# Shaping a minibinder for an Anaerolineae hydrolase domain

Target, a phospholipase/carboxylesterase/thioesterase domain-containing protein from Anaerolineae: MTPWQTVPLSGSLARIREPEQVEAPVFLLLHGWTGDEKVMEPFTRALPDGLWVLFRAPFPAPSQGYSWLAEIPQGGTQLEHFRPAIDHLEAWLHELERRFPQVDWQRKHWIGFSQGGATILAWALHHPQESQSLSVLAGFLPRGVSPYLERQVLLGKPVFIAHGTKDRIIPVDRAQRMASTLEESGARVTYCEEPVGHKVGTGCLRRWKPFWKEVEG

Starting binder, 65 residues: MTEEEKLEKILDILPDIIDEKFNELGYSSLAYWFTEGDYFVLRLRVYLPNGVERYEIKIKKPKKQ

A model of the two together, with the target as the first chain:
Amino acid sequence: MTPWQTVPLSGSLARIREPEQVEAPVFLLLHGWTGDEKVMEPFTRALPDGLWVLFRAPFPAPSQGYSWLAEIPQGGTQLEHFRPAIDHLEAWLHELERRFPQVDWQRKHWIGFSQGGATILAWALHHPQESQSLSVLAGFLPRGVSPYLERQVLLGKPVFIAHGTKDRIIPVDRAQRMASTLEESGARVTYCEEPVGHKVGTGCLRRWKPFWKEVEG
Amino acid sequence: MTEEEKLEKILDILPDIIDEKFNELGYSSLAYWFTEGDYFVLRLRVYLPNGVERYEIKIKKPKKQ
Repeated sequence: MTPWQTVPLSGSLARIREPEQVEAPVFLLLHGWTGDEKVMEPFTRALPDGLWVLFRAPFPAPSQGYSWLAEIPQGGTQLEHFRPAIDHLEAWLHELERRFPQVDWQRKHWIGFSQGGATILAWALHHPQESQSLSVLAGFLPRGVSPYLERQVLLGKPVFIAHGTKDRIIPVDRAQRMASTLEESGARVTYCEEPVGHKVGTGCLRRWKPFWKEVEG
Repeated sequence: MTEEEKLEKILDILPDIIDEKFNELGYSSLAYWFTEGDYFVLRLRVYLPNGVERYEIKIKKPKKQ
């Protein structure tokens, strides 16, 4: 079994585990506000074999950990607030492709928790061809996405959404509206909710496994 | 099943119990475990009015047989 390794990236790092199979897919995992790359390790237990990349967000958060946003926005999180994070992800993918050329970089699956969920949605709206599936875990859809959704940039895209009905950080009605909005724009949404707080419970982790069989066979 | 695998199964359920108890007391929290060297690390994040508190318990992995 390959060990976890820390790989330096321009302005940050990633926690990485190499696949057992050749030409494996890539799983890209983004933590939430004030977190770090280790937050995402538990989710890897539900993933298929692949290159598992757990990014550390590029910006310091106020008290501890890291953020995908350079500054805390007033008046809600807008899509444009993620431009700096997207720029880092573009550079980091280039760096990682050079370091791990033996995996299949055409099969990228993005997994985001909380703020990381909003970040992968922002990424996919700008780079839909670099996003073979999305898993939004206790996350939200940024504001200002209508122009992209009206152009159906996520048409046919598999999207898994998991949310706790007792979530006091991101109310579940936001996830329900996100699921409806994405479905109406043509994405293939699988929506799961369960009676937990700001986390993913065992029920939705169980529902996540068939999703991987659908998207990776 | 190895002793390490048995401990992992226990660690898979502890975060949910911890979060449930904190939620019952009105806190939002996120408990999880990860590996670091020879240790399992159980980390708990608690969202408080004045910030986020982080607590850790490090558990040394059992020796191989």

The target site includes a helical stretch from K38 to R45 and loops around T34, Q64, R168 and K199. The binder faces it with a helix and three strands. All structures and binding changes here are computed, not measured. Each step makes replacements in the parent sequence, the best design so far.

## The binder's first two strands

Problem: Is the target predicted to be bound less tightly after D16N+F34V+R45V?

Solution: Yes, far less tightly. In the parent, helix residue D16 pairs with target K199, F34 rests on target K38 and E41, and binder R45 hydrogen-bonds to target T34 and Q64. The variant has no reliable pose, and any of the replacements could be responsible.

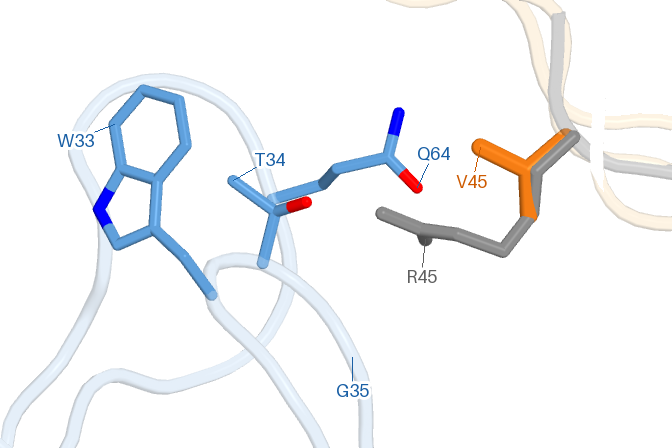
R45V laid onto the parent's pose near target T34 and Q64, with the old side chain gray, the new orange and target residues blue. In every panel, a dashed line is a polar contact in that particular model; the text follows the consensus of the predictions, so the two can differ.

Problem: What is the predicted verdict on L30N+R43E?

Solution: Strongly detrimental, with no dependable pose. Binder L30 packs against target F113 and K199, while binder R43 forms a salt bridge with target D36. Burying a polar amide and facing acid with acid could both be costly.

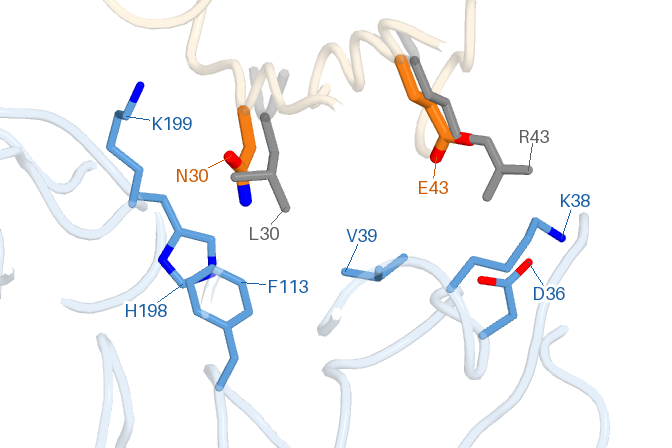
L30N+R43E with target D36, F113 and K199.

Problem: Describe the change in predicted affinity from F34Y+R54E.

Solution: It rises, and both replacements enter the parent sequence. Tyrosine keeps the ring's packing on target K38 and E41. On the third strand, E54 grazes target Q64, where arginine also brushed D36. These small differences do not explain the gain.

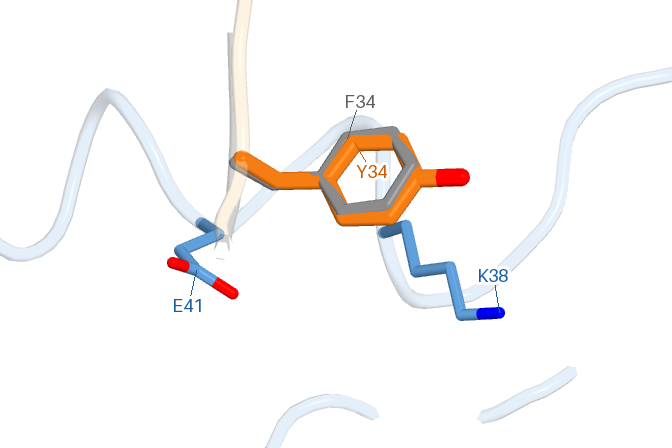
F34Y beside target K38 and E41.

Problem: Suppose Y32D+E36Q+Y47F is introduced. What happens to modelled binding?

Solution: It drops sharply, and no convincing pose remains. In the parent, Y32 covers target V39 and P42, E36 pairs with target K38, and Y47 lies against target I169 and H198. Aspartate seems ill suited to the nonpolar V39 patch, though its effect is not isolated.

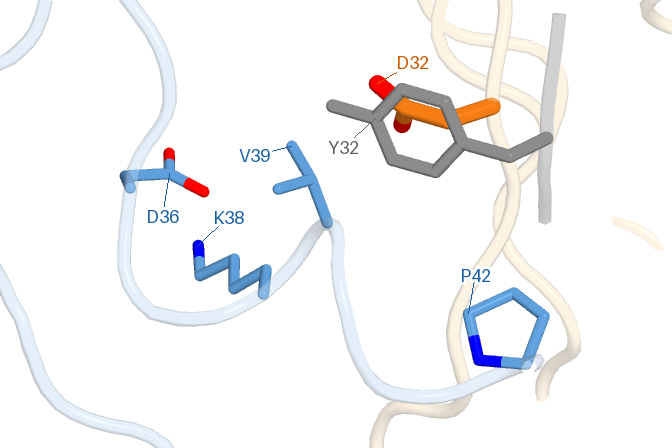
Y32D near target V39 and P42.

Problem: Should we expect looser binding after Y34E+E54R?

Solution: Yes, much looser, with no trustworthy pose. Binder position 54 only brushes target Q64, whereas Y34 packs on target K38 and E41. Trading that ring for an acid beside E41 is a plausible cause.

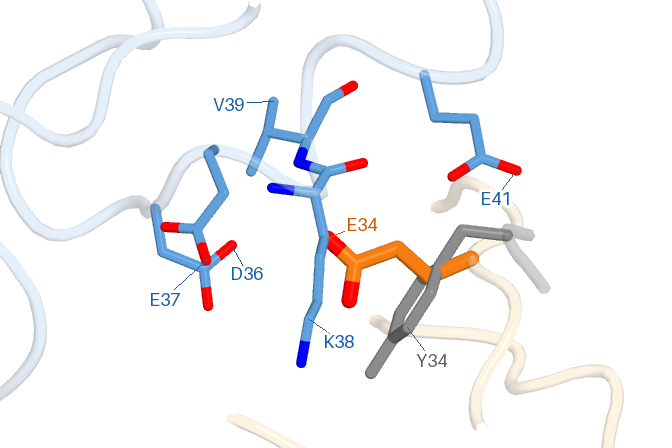
Y34E laid onto the parent's pose near target K38 and E41.

Problem: What is the computed verdict on W33P?

Solution: Strongly detrimental; the binder no longer docks convincingly. Its W33 packs against target R45. Proline removes that broad ring and a backbone NH, and probably distorts the first strand.

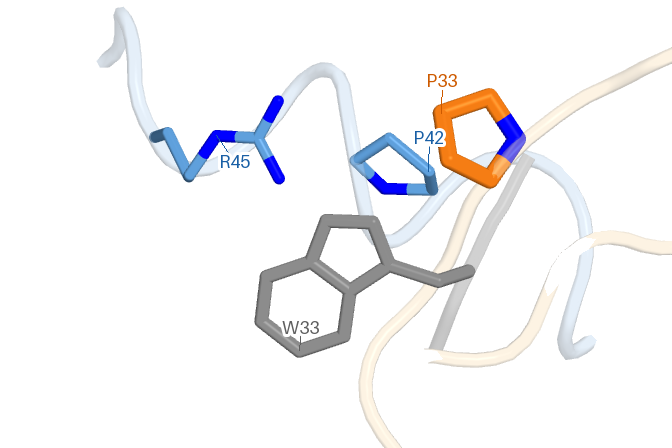
W33P near target P42 and R45.

## The helix and the neighbouring sheet

Problem: How does predicted affinity respond to P15S+W33Y+R45M?

Solution: It falls steeply. Serine loses the helix's faint touch on target K199, and Y33 packs on target P42 instead of R45. Binder M45 cannot reproduce the hydrogen bonds to target T34. Binder L30, Y32 and Y47 also lose packing, suggesting a wider loosening.

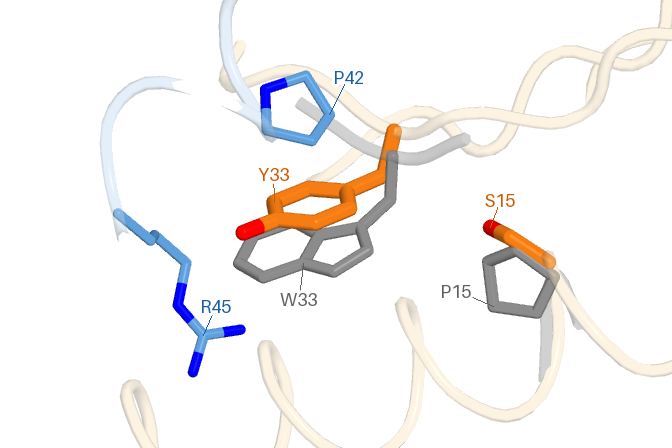
W33Y+P15S with target P42 and R45.

Problem: With P15V introduced, what happens to modelled binding?

Solution: It increases, and V15 joins the parent sequence. Both residues only graze target K199, so contacts offer no explanation. Restoring a backbone NH may steady the binder's helix.

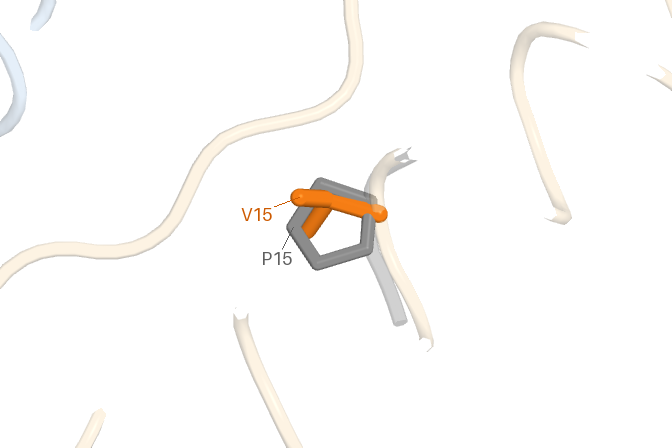
P15V, with no target residue close enough to draw.

Problem: Is the target expected to be held less tightly after T35D+E54R?

Solution: Yes, less tightly. Binder D35 keeps the backbone hydrogen bonds to target R15 and E41 but loses threonine's side-chain bond to E41. Binder R54 merely skims target D36 and Q64. This step cannot separate the two effects.

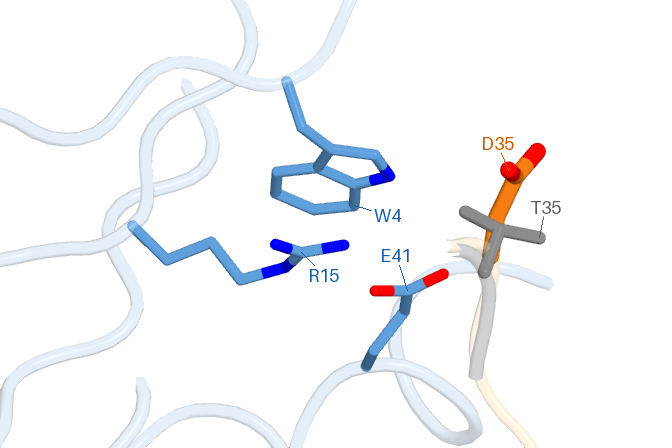
T35D among target W4, R15 and E41.

Problem: What is the predicted verdict on R45N?

Solution: Strongly detrimental, leaving no reliable pose. The binder's arginine hydrogen-bonds to both the backbone and side chain of target T34. Asparagine is polar but probably too short to do that job.

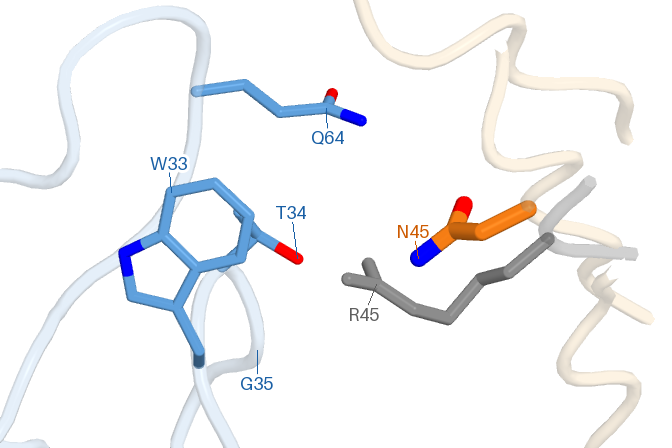
R45N near target T34 and Q64.

Problem: Describe the change in predicted affinity from D19N+N23D+T35D.

Solution: It rises, and all three are carried forward. On the helix, N19 still packs on target K199 but gives up its salt bridge, and D23 forms one instead. Position 23 leaves target K166 and R168 to pack on V196 and hydrogen-bond to the G197 backbone. D35 again keeps only its backbone bonds.

Elsewhere, binder G26 and S29 gain backbone bonds to target R168 and K199, while binder D12 and D16 lose their salt bridges. The rearrangement around K199 may drive the gain, but no replacement is isolated.

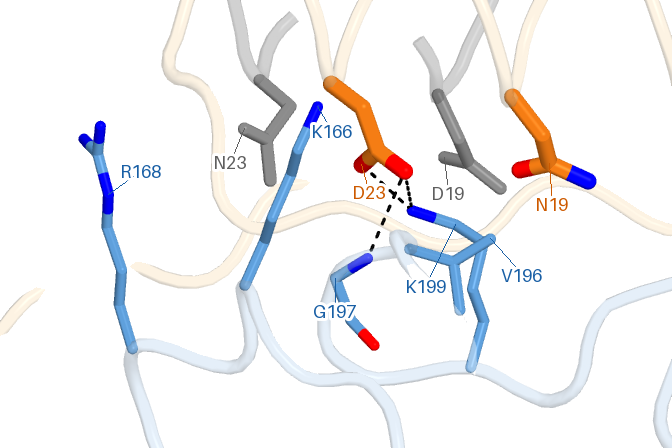
N23D+D19N with target K166, R168, V196, G197 and K199.

Problem: Suppose I18L is introduced. What happens to modelled binding?

Solution: It stays about level, so the parent sequence is kept. Neither side chain at this helix position makes lasting contact with the target, and the two are chemically alike.

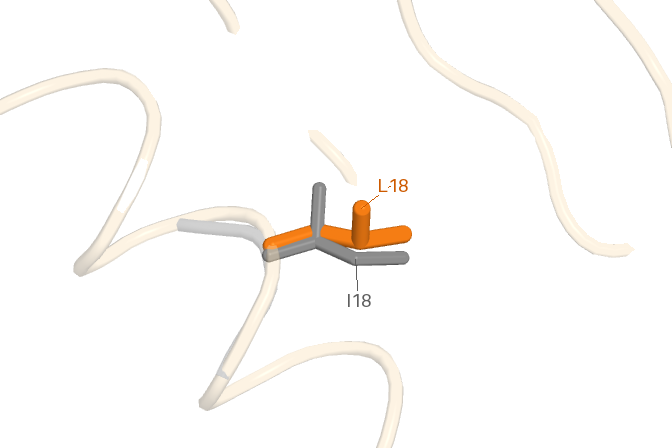
I18L, with no target residue close enough to draw.

## The third strand and the periphery

Problem: Is the target predicted to be bound less tightly after E54R?

Solution: Yes, less tightly. Binder E54 grazes target Q64, and arginine adds only a faint touch on D36. Contacts do not explain the loss, but it suggests that position 54 contributed to the earlier gain from F34Y+R54E and the loss from T35D+E54R.

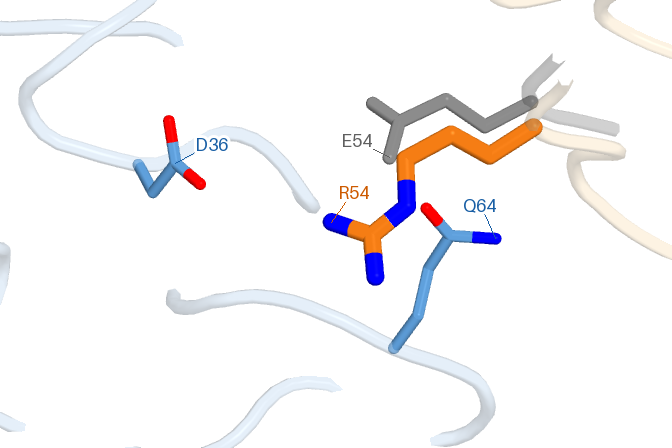
E54R near target D36 and Q64.

Problem: What is the computed verdict on K9E?

Solution: Neutral, and it is not retained. This helix position has no steady contact with the target before or after, which is probably why reversing its charge matters little.

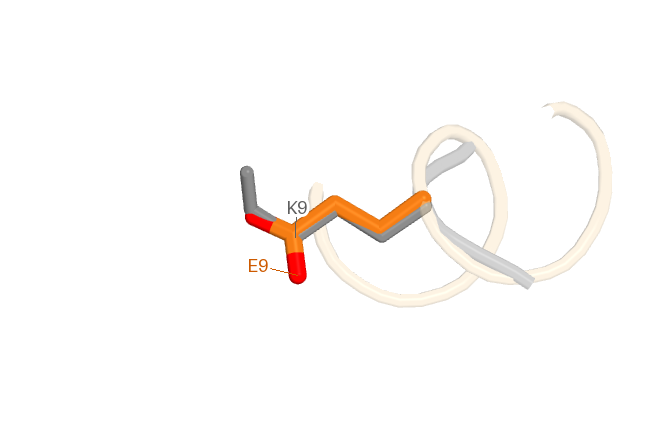
K9E, with no target residue close enough to draw.

Problem: How does predicted affinity respond to Y27I+R45N+E54R?

Solution: It holds roughly steady, and the parent sequence stays. Loop position 27 remains out of contact. Binder N45 loses the bonds to target T34 and only brushes V39, but R54 now hydrogen-bonds to the T34 backbone and packs on Q64.

R45N and E54R each lowered predicted affinity alone, so one arginine may be standing in for the other. Y27I and the parent's changes since the R45N step leave that uncertain.

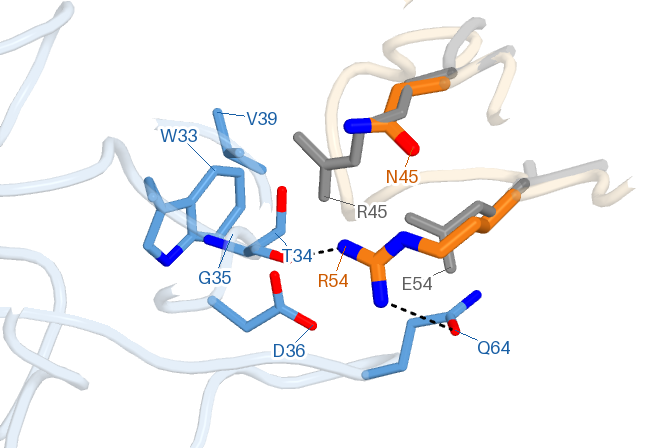
R45N+E54R with target T34, V39 and Q64.

Problem: With P49K+E54R introduced, what happens to modelled binding?

Solution: It decreases. Loop position 49 stays clear of the target. Binder R54 gains a salt bridge with target D36, while binder V52 loses its packing on target T34. A new charge pair does not guarantee a net gain.

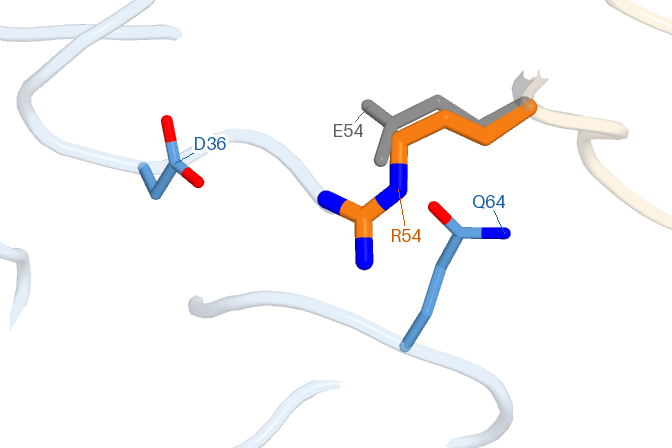
E54R with target D36 and Q64.

Problem: Should we expect looser binding after R45E+V52Y?

Solution: Yes, far looser. Binder E45 loses the hydrogen bonds to target T34 and just skims V39. Y52 still packs on target Q64 but lacks valine's T34 packing and backbone bond to Q64, and binder Y47 loses its packing on target H198. Leaving T34 unattended probably contributes.

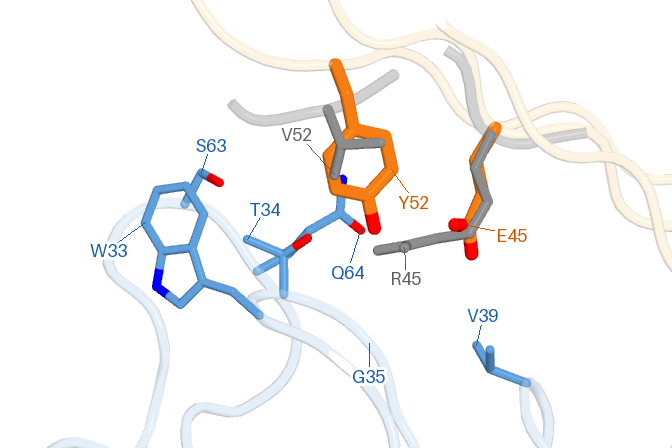
V52Y+R45E with target T34, V39 and Q64.

## The resulting complex

The best design carries P15V+D19N+N23D+F34Y+T35D+R54E. It is predicted to bind far better than the starting binder, with a confidently modelled interface.

Its sequence: MTEEEKLEKILDILVDIINEKFDELGYSSLAYWYDEGDYFVLRLRVYLPNGVEEYEIKIKKPKKQ

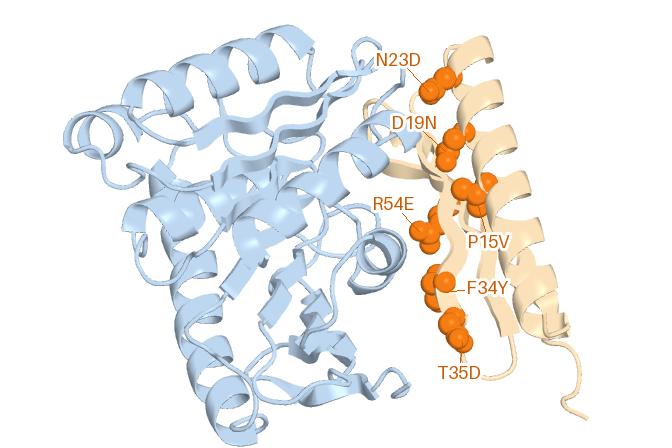
The final complex, target pale blue and binder pale orange, with side chains that differ from the start as orange spheres.

## What this target wants from a binder

The predictions favor a first strand rich in nonpolar and aromatic side chains: L30 on target F113 and K199, Y32 on V39 and P42, W33 on R45, and Y34 on K38 and E41. Position 35 bonds through its backbone and accommodates aspartate. Binder E36 and R43 supply opposite charges for target K38 and D36, and Y47 rests on target H198. Most of these preferences are inferred from combined replacements.

Target T34 appears to want a long hydrogen-bond donor, best supplied by binder R45, with compact V52 packing alongside. With R45 present, glutamate is favored over arginine at binder position 54. On the helix, the predictions favor valine over proline at 15, and N19 together with D23 around target K199.

They argue against proline at binder position 33, against stripping the first strand of its packing side chains, and against removing binder R45 without another donor for target T34.